# A nanobody on the strands of a Campylobacter acetyltransferase

The surface this nanobody covers is built mostly from β-strands, where acidic side chains lie alongside aromatic and aliphatic ones. It belongs to UDP-4-amino-4,6-dideoxy-N-acetyl-β-L-altrosamine N-acetyltransferase from Campylobacter coli. Every structure and outcome here reflects a computational prediction of the interface, and none is a laboratory measurement.

Target sequence: MIKLKNFTELNSQEIELIFKWRNHPDINQFMKTKYIDFEEHLRFLKKLHQDSSKKYFLVFQDEQIIGVIDFVNITTKSCEFGLYAKPNLKGVGQILMNEIIKYAFENLKVNHFTIYDEDKDFYHICLKQSDCKALPS

Starting nanobody: EVQLVESGGGVVQPGGSLRLSCAASGSIDSIRIMAWYRQAPGKQRELVALIKSSGSTESADSVKGRFTISRVNAKDTVYLQMNSLRPEDTALYYCYMAGIRGGRFAFYWGQGTLVTVSS

The two are predicted to dock like this:
């Protein structure tokens, strides 16, 4: 059972958890600012309440936290999205990607989604959610 | 904010040629795919041609030998050279780019440029 929890609804333990993940080397190497302090983290979370162009979710599988998915700069003609797994957790990348695709079609009402696998120099464009199931192996 | 701007659409007689261009107005860190799609009235949007960052290309069977996609090195600009145009090529043509921006995967659509092929 997969559950998404909006960052605007996190409890204090979850807020501390994602703060530690945000500053974890496996994750922060991809951020503009590698390290943030807790006050900056809280300001970020507060701003999310007021910013409809951004959605961040803590992802649960069977009550276990497995990672984060996010969507930023959402418009009618564009979307930017990201994901990261809980540090040291393996094998959840496809689960997190499936939740991104689901949210994009069902909540953001996109009319397509592009999957690109740089390792295989492969892309697949889904014109509806069911088309995203046909990924090559 | 990134916007894609298409140009080059218009009205042309069968057998004629047009060249579409599309440029990104903004910074995309790494463009992985540039493509042209088209949508005729009452039909689904379909891929016409794409070019990958590797330089490899793909085209719909219906346009092979007639349409050529290309890009300018080190620029966020893609072209579609359309030759031997037919009435069935009449459609709204959309620019599409996908890539990496700010550590995230991103995709962008243009507004579309109309191509009409009629006598």
């Amino acid at each position: 059972m997969i559950k998404l929890k909006n960052f605007t609804e996190l409890n204090s333990q979850e807020i501390e958890l994602i703060f530690k993940w945000r500053n974890h080397p496996d994750i922060n190497q991809f951020m503009k600012t590698k390290y943030i302090d807790f006050e900056e983290h809280l300001r970020f979370l507060k701003k999310l309440h007021q910013d409809s162009s951004k959605k961040y979710f803590l992802v649960f599988q069977d009550e276990q936290i497995i990672g984060v998915i996010d969507f930023v700069n959402i418009t009618t003609k564009s979307c930017e999205f990201g994901l990261y797994a809980k540090p040291n957790l393996k094998g959840v990348g496809q689960i997190l990607m499936n939740e991104i695709i689901k949210y994009a079609f069902e909540n953001l009402k996109v009319n397509h989604f592009t999957i690109y696998d740089e390792d295989k120099d492969f892309y697949h464009i889904c014109l509806k959610q069911s088309d995203c199931k046909a990924l090559p192996s | 904010e990134v916007q894609l701007v298409e140009s080059g659409g218009g009205v042309v007689q069968p057998g004629g040629s047009l060249r579409l261009s599309c440029a990104a107005s903004g910074s995309i860190d790494s463009i992985r795919i540039m493509a042209w799609y088209r949508q005729a009235p009452g039909k689904q949007r379909e891929l016409v041609a794409l070019i990958k960052s590797s330089g490899s290309t793909e085209s719909a069977d219906s346009v092979k030998g007639r349409f050529t996609i290309s890009r300018v090195n080190a620029k966020d600009t893609v072209y579609l050279q359309m030759n031997s145009l037919r009435p069935e090529d009449t459609a709204l043509y959309y620019c599409y780019m996908a890539g990496i921006r700010g550590g995230r995967f991103a995709f962008y659509w243009g507004q579309g440029t109309l191509v009409t092929v009629s006598s």

Residues are numbered sequentially along each chain, without an antibody numbering scheme. In the starting model, the nanobody's third binding loop, CDR3, runs along target residues Ser78 to Phe81 and reaches target Asp70, Thr114 and Tyr116. The other two loops, CDR1 and CDR2, gather around target Tyr123 and nearby acids, while the framework adds contacts of its own.

A script chooses the edits. Each candidate is built from and compared with the baseline, meaning the best design so far.

## CDR3 and its neighbors along the target strands

The first candidate combines Tyr96Pro, Gly103Ala and Phe105Trp, all in CDR3. With these in the sequence, predicted affinity is lower. In the baseline, binder Tyr96 rests against target His112 and hydrogen-bonds to target Thr114, while binder Gly103 only grazes target Phe30. Binder Phe105 pairs its backbone with target Phe81 and lies against that residue, Thr114 and Tyr116. The variant cannot be placed reliably. Proline removes a ring and its hydroxyl, and tryptophan adds bulk, but the cost cannot be assigned to one edit.

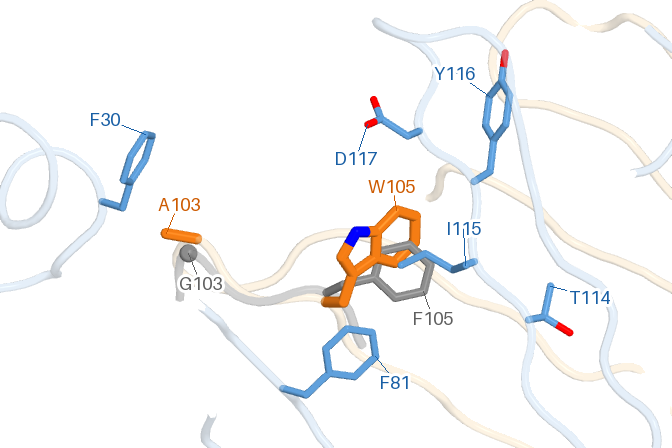
Phe105Trp and Gly103Ala near target Phe30, Phe81, Thr114 and Tyr116, with old side chains in gray, new ones in orange and target residues in blue. The close-ups each come from a single predicted structure, whose polar contacts are dashed; some don't hold up in repeat predictions, and the text doesn't count them.

Next comes Arg104Met, also in CDR3, which performs far worse than the baseline in the prediction. Binder Arg104 forms a salt bridge with target Asp70, hydrogen-bonds to target Tyr56, and lies along target Val72, Glu80 and Phe81. Methionine keeps a long, flexible chain but has neither the charge nor the hydrogen-bond donors, and no dependable binding arrangement emerges. Nonpolar contact alone is probably not enough here.

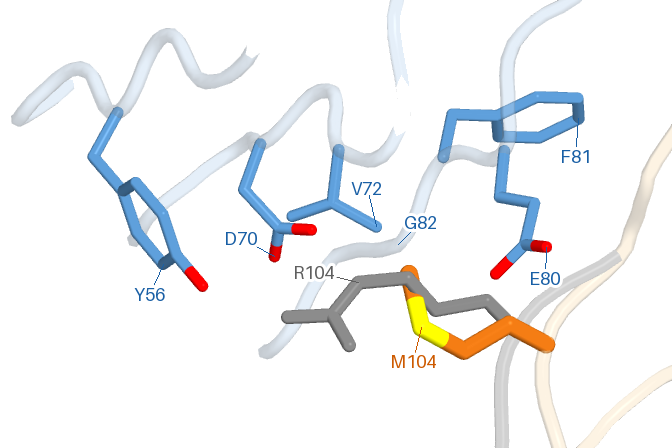
Arg104Met among target Tyr56, Asp70, Val72, Glu80 and Phe81.

For Leu50Arg in CDR2 with Arg101Val in CDR3, the modelled interface is much poorer than the baseline's. Binder Leu50 normally touches target Tyr123, and binder Arg101 pairs with target Glu80. The candidate thus puts a charge into a nonpolar contact and takes one out of a salt bridge. Either could explain why its position on the target becomes uncertain.

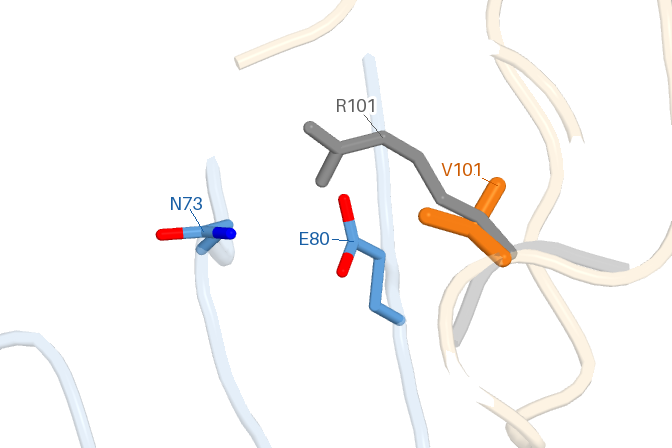
Arg101Val beside target Asn73 and Glu80.

According to the prediction, a candidate carrying Ser56Pro in CDR2 and Tyr96Trp binds far more weakly than the baseline. Binder Ser56 only brushes target Asp121, whereas binder Tyr96 engages target His112 and Thr114. Tryptophan is aromatic too, but it is larger and lacks tyrosine's hydroxyl. That is a plausible cause, although the paired edits and the lack of a trustworthy complex leave it unproven.

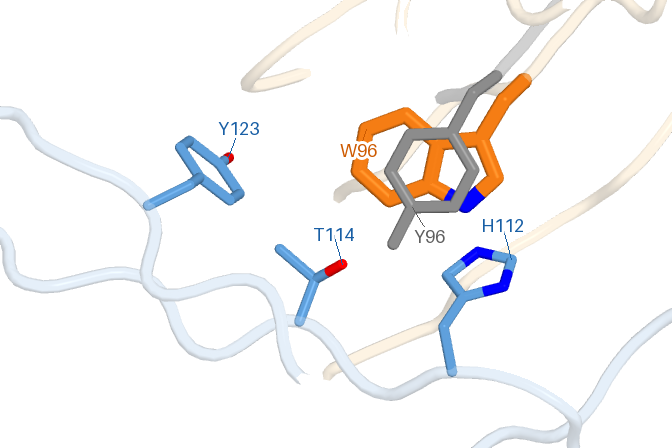
Tyr96Trp near target His112, Thr114 and Tyr123.

## The end of CDR3, opposite target Cys79 and Phe81

Here Phe107Gly is examined alone, and it diminishes predicted binding. Binder Phe107 sits against target Ser78, Cys79 and His112 and shares a backbone hydrogen bond with Cys79. Glycine keeps no lasting contact, presumably because the ring is gone and the backbone is freer.

The effects spread. Binder Arg32, Ile33 and Tyr37 gain contacts with target Tyr123, Ile125 and Leu127, respectively. Meanwhile binder Arg32 leaves target Tyr116, binder Leu50 lets go of target Tyr123, and binder Glu58 loses its hydrogen bond to that same tyrosine. The starting design remains the baseline.

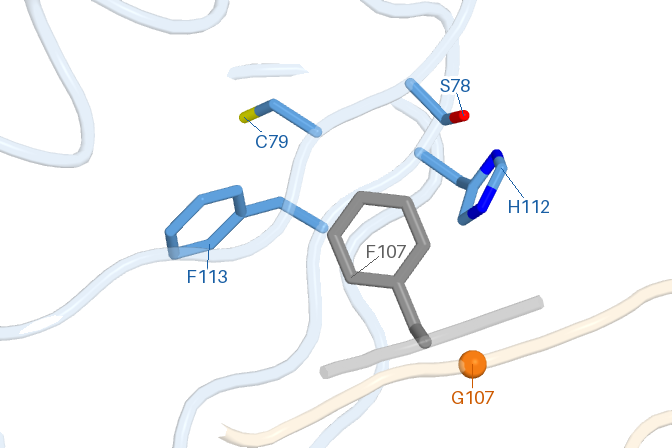
Phe107Gly opposite target Ser78, Cys79, His112 and Phe113.

Pairing Phe105Met with Phe107Gly places the next candidate above the baseline in predicted binding. The nanobody shifts on the target. Binder Met105 keeps the old ring's contacts with target Thr114 and Tyr116 and adds target Tyr123, though it lacks the links to target Phe81 in this model. Binder Gly107 again holds nothing steadily. Framework residues Tyr37 and Arg45 reach target Leu127, binder Arg32 trades target Tyr116 for Tyr123, and binder Leu50 and Glu58 lose the same links to that tyrosine as before.

Since Phe107Gly alone is unfavorable, methionine makes the difference in this background, perhaps because a flexible chain fits the shifted arrangement better than a rigid ring. Whether it would help without the glycine is untested. Both edits enter the baseline.

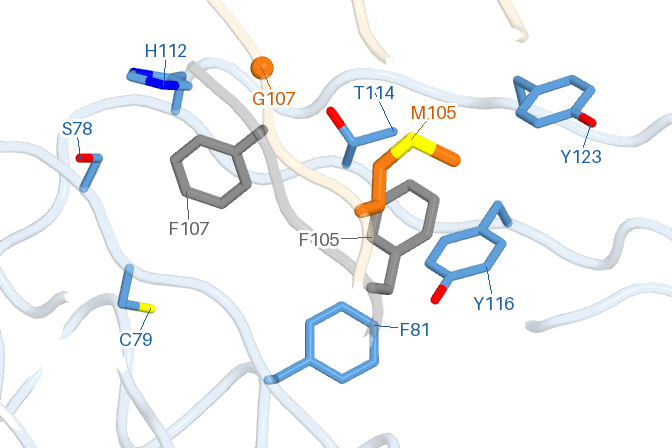
Phe105Met and Phe107Gly with target Cys79, Phe81, His112, Thr114, Tyr116 and Tyr123.

## The loops at target Asp121 and Glu80

Once Ser56Pro is added on its own, expected affinity is about unchanged. The serine's faint contact with target Asp121 disappears, and binder Lys52 gains a salt bridge to that aspartate. This tolerance points toward Tyr96Trp as the trouble in the earlier pair, although the baseline has changed since then. The proline is not carried forward.

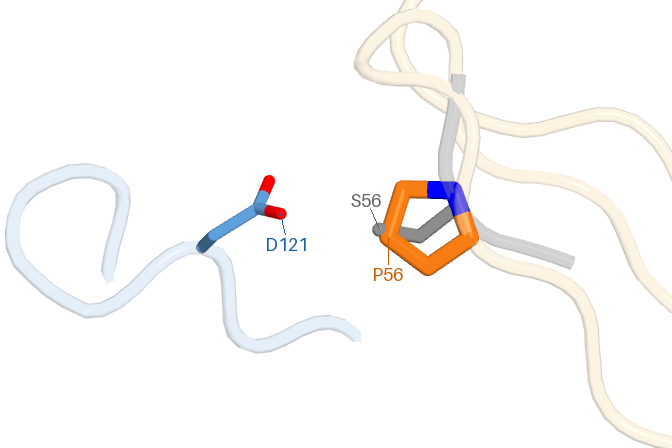
Ser56Pro near target Asp121.

The candidate with Lys52Arg, Ser56Val and Gly103Phe fares far worse than the baseline in the calculation. Binder Lys52, in CDR2, hydrogen-bonds to the backbone of target Asp121 and leans on target Tyr123. Binder Ser56 and Gly103 only skim target Asp121 and Tyr116, respectively. Replacing a loop glycine with a bulky ring could distort CDR3, but there is no reliable structure to show which edit is responsible.

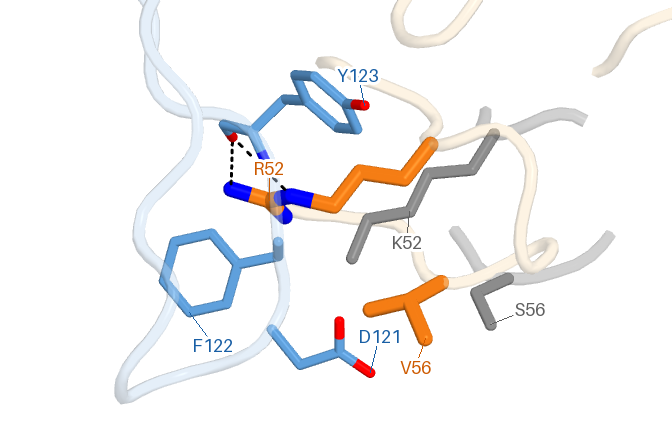
Lys52Arg and Ser56Val beside target Asp121, Phe122 and Tyr123.

With Lys52Leu, Ile100His and Arg101Gln together, the computed interface is much worse than the baseline's. Leucine cannot donate the lysine's hydrogen bond to the target Asp121 backbone, and neutral glutamine cannot reproduce the salt bridge to target Glu80. Binder Ile100, in CDR3, has only marginal contact with target Tyr116 and Glu118 to lose. The variant finds no convincing placement, and the two lost charges are reasonable suspects.

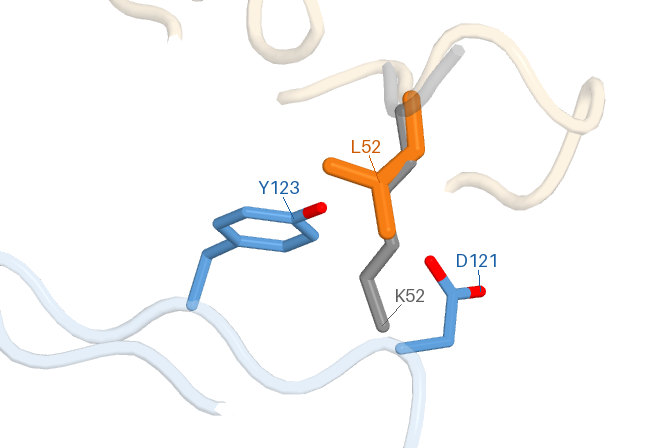
Lys52Leu near target Asp121 and Tyr123, with the variant laid onto the earlier design's pose.

The Arg101Phe variant is predicted to bind far less well than the baseline. Where the arginine forms a salt bridge with target Glu80, the phenyl ring hardly reaches that residue, and binder Arg32 also stops resting against target Glu118. This single edit suggests that binder position 101 needs to complement the acid, something a large nonpolar side chain cannot do.

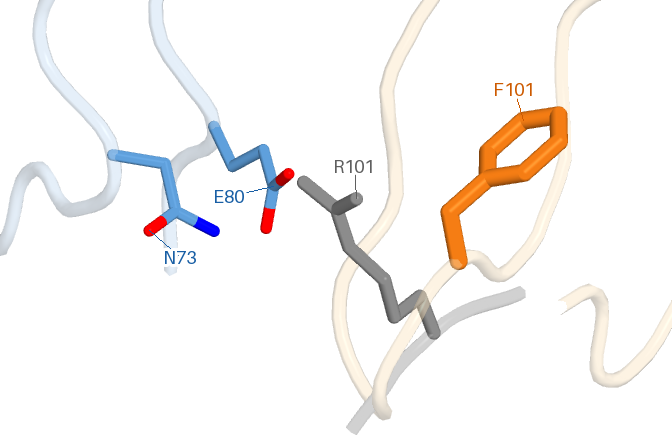
Arg101Phe beside target Asn73 and Glu80.

The combination of Ile33Phe, Ile100Ser and Arg104Asn greatly diminishes predicted binding. Binder Ile33, in CDR1, lies against target Tyr123, and binder Ile100 is peripheral. Asparagine is short and neutral, so it cannot replace the salt bridge from binder Arg104 to target Asp70. That agrees with Arg104Met, but the placement is unresolved and the other edits may share the cost.

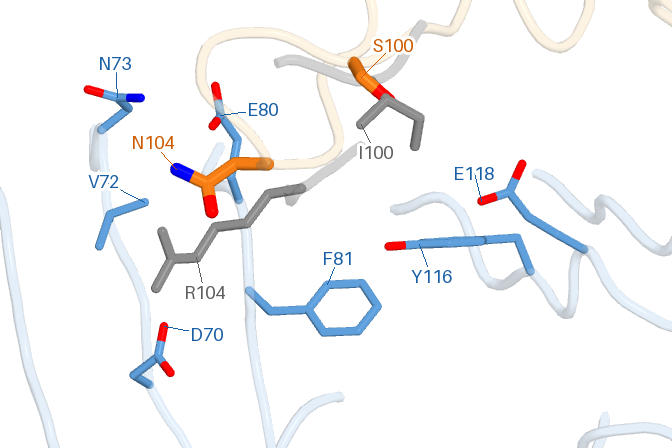
Arg104Asn and Ile100Ser near target Asp70, Glu80, Tyr116 and Glu118, with the variant laid onto the earlier design's pose.

The next edit is Lys52Gly, and modelled binding falls far below the baseline's. Removing the side chain takes away both the hydrogen bond to the target Asp121 backbone and the contact with target Tyr123, and the complex is no longer well defined. The position appears to need reach and a donor group, though extra flexibility in CDR2 may also contribute.

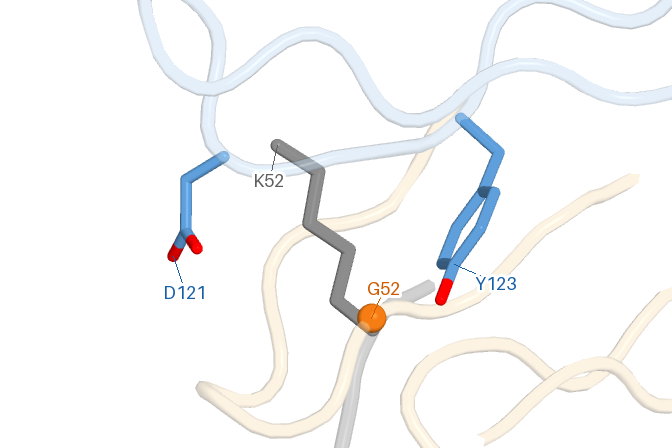
Lys52Gly beside target Asp121 and Tyr123.

## CDR3 around target Asp70, Thr114 and Tyr116

Once Met105Glu is in the sequence, expected affinity is much lower. Binder Met105 nestles against target Thr114 and the rings of target Tyr116 and Tyr123, which suit a polarizable, nonpolar chain. Glutamate has similar reach, but it would probably have to shed water there without a positive partner. No credible bound arrangement results.

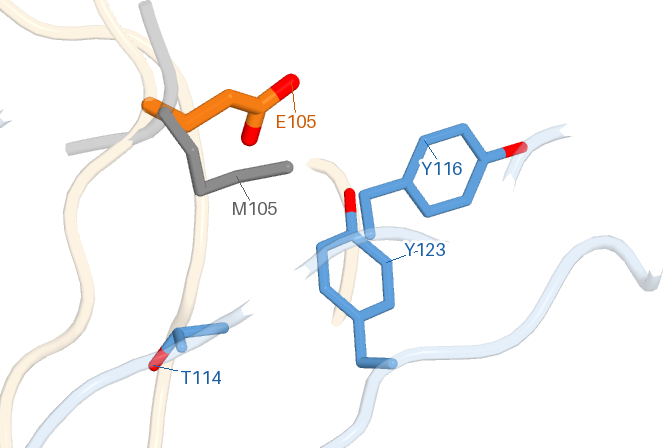
Met105Glu among target Thr114, Tyr116 and Tyr123.

The candidate with Ser56Thr, Tyr96Asp and Arg104Glu performs far worse than the baseline in the model. The threonine is a mild change at the rim. Aspartate removes the binder ring that touches target Ile125 and the hydroxyl that bonds to target Thr114, while glutamate reverses the charge facing target Asp70 and Glu80. Repulsion is a likely contributor, though no firm structure confirms it.

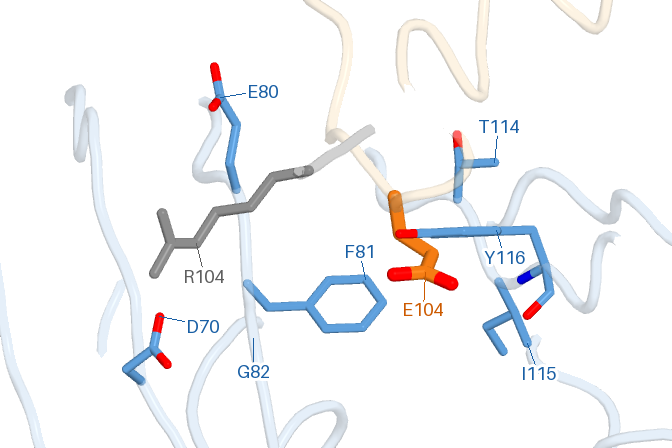
Arg104Glu near target Asp70, Glu80 and Phe81, with the variant laid onto the earlier design's pose.

## The loops around target Tyr116 and Tyr123

For Ser53Val in CDR2 with Ile100Trp and Gly102Asp in CDR3, the predicted interface is better than the baseline's. Binder Trp100 settles against target Tyr116 and Glu118, which isoleucine scarcely reaches. Binder Val53 and Asp102 lightly touch target Tyr123 and Lys32, respectively, from positions that had no stable contact. The broad indole ring is the most visible change, but no candidate isolates it. All three edits join the baseline.

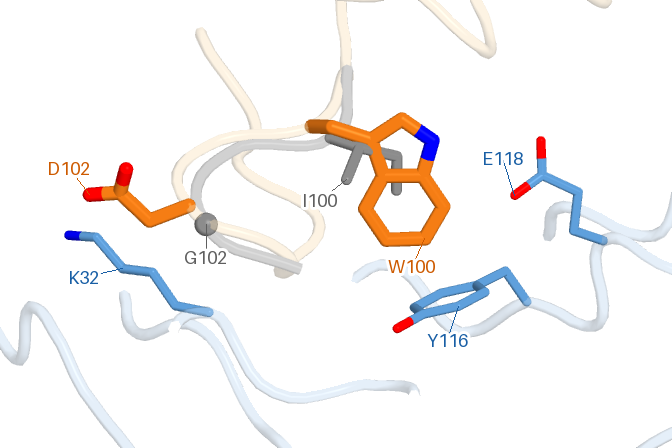
Ile100Trp and Gly102Asp near target Lys32, Tyr116 and Glu118.

According to the prediction, the candidate with Lys52Leu, Tyr96Lys and Arg104Tyr binds far worse than the baseline. The edits remove the donor to the target Asp121 backbone, the ring against target His112 and Ile125, and the charge paired with target Asp70. With the complex uncertain, their effects cannot be separated.

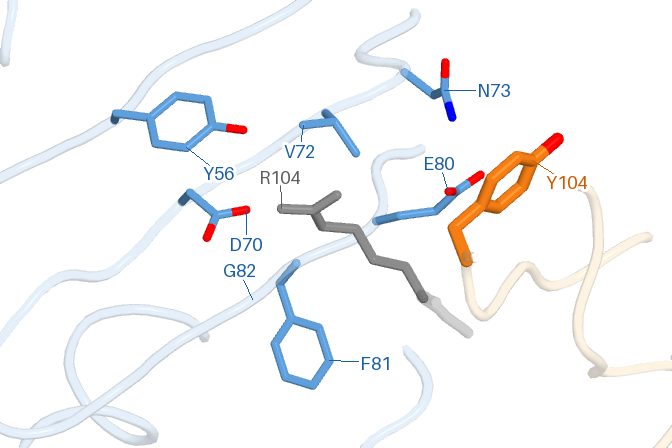
Arg104Tyr near target Tyr56, Asp70, Val72 and Glu80, with the variant laid onto the earlier design's pose.

Here Lys52Arg is examined alone, and it enhances predicted binding. Arginine moves the hydrogen bond from the backbone of target Asp121 to that of target Tyr123 and rests on target Phe122. Binder Trp100 gains packing and a hydrogen bond with target Tyr123 while leaving target Glu118, and binder Ser54 loses its bond to target Asp121. A longer donor seems to suit this strand. The edit is kept, and its earlier showing alongside Ser56Val and Gly103Phe probably reflects those companions or the different baseline.

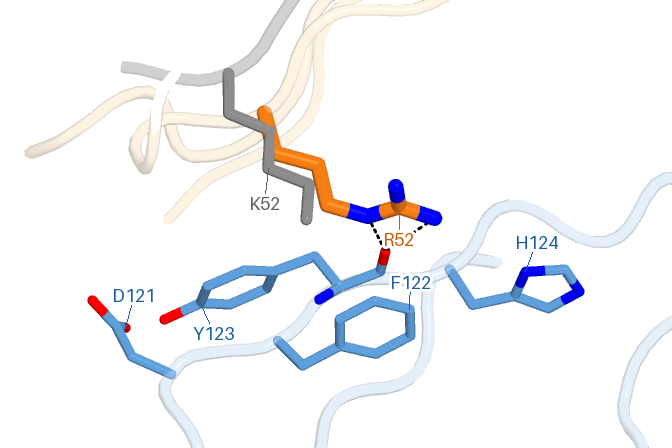
Lys52Arg beside target Asp121, Phe122, Tyr123 and His124.

## The whole interface

The best design carries Lys52Arg, Ser53Val, Ile100Trp, Gly102Asp, Phe105Met and Phe107Gly. It is predicted to bind far better than the start, with a confidently modelled interface in which binder Met105 also pairs its backbone with target Phe81.

Final nanobody: EVQLVESGGGVVQPGGSLRLSCAASGSIDSIRIMAWYRQAPGKQRELVALIRVSGSTESADSVKGRFTISRVNAKDTVYLQMNSLRPEDTALYYCYMAGWRDGRMAGYWGQGTLVTVSS

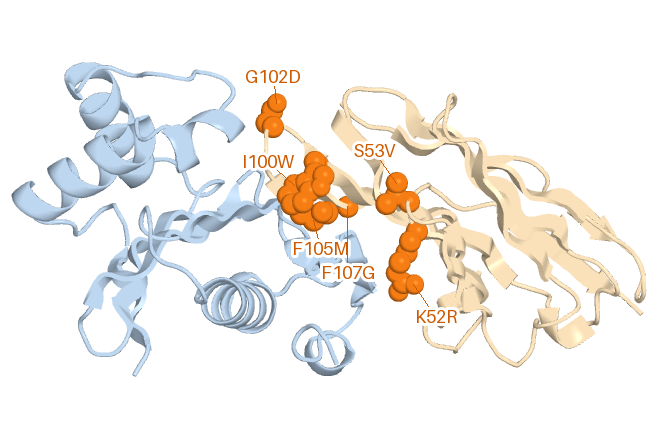
The final complex, with the target in pale blue, the binder in pale orange and side chains that differ from the start as orange spheres.

The predictions favor arginines at binder positions 101 and 104, facing target Glu80 and Asp70, and a long positive donor at 52, where arginine reaches the target backbone. They favor methionine at 105 against the target's aromatic rings, in company with glycine at 107. Tyrosine at 96 and tryptophan at 100 also appear to suit this surface, though that evidence comes only from combined edits.

The predictions disfavor neutralizing or reversing the charges opposite the target's acids, stripping the side chain from binder position 52, putting an acid at 105, and removing the ring at 107 while phenylalanine remains at 105.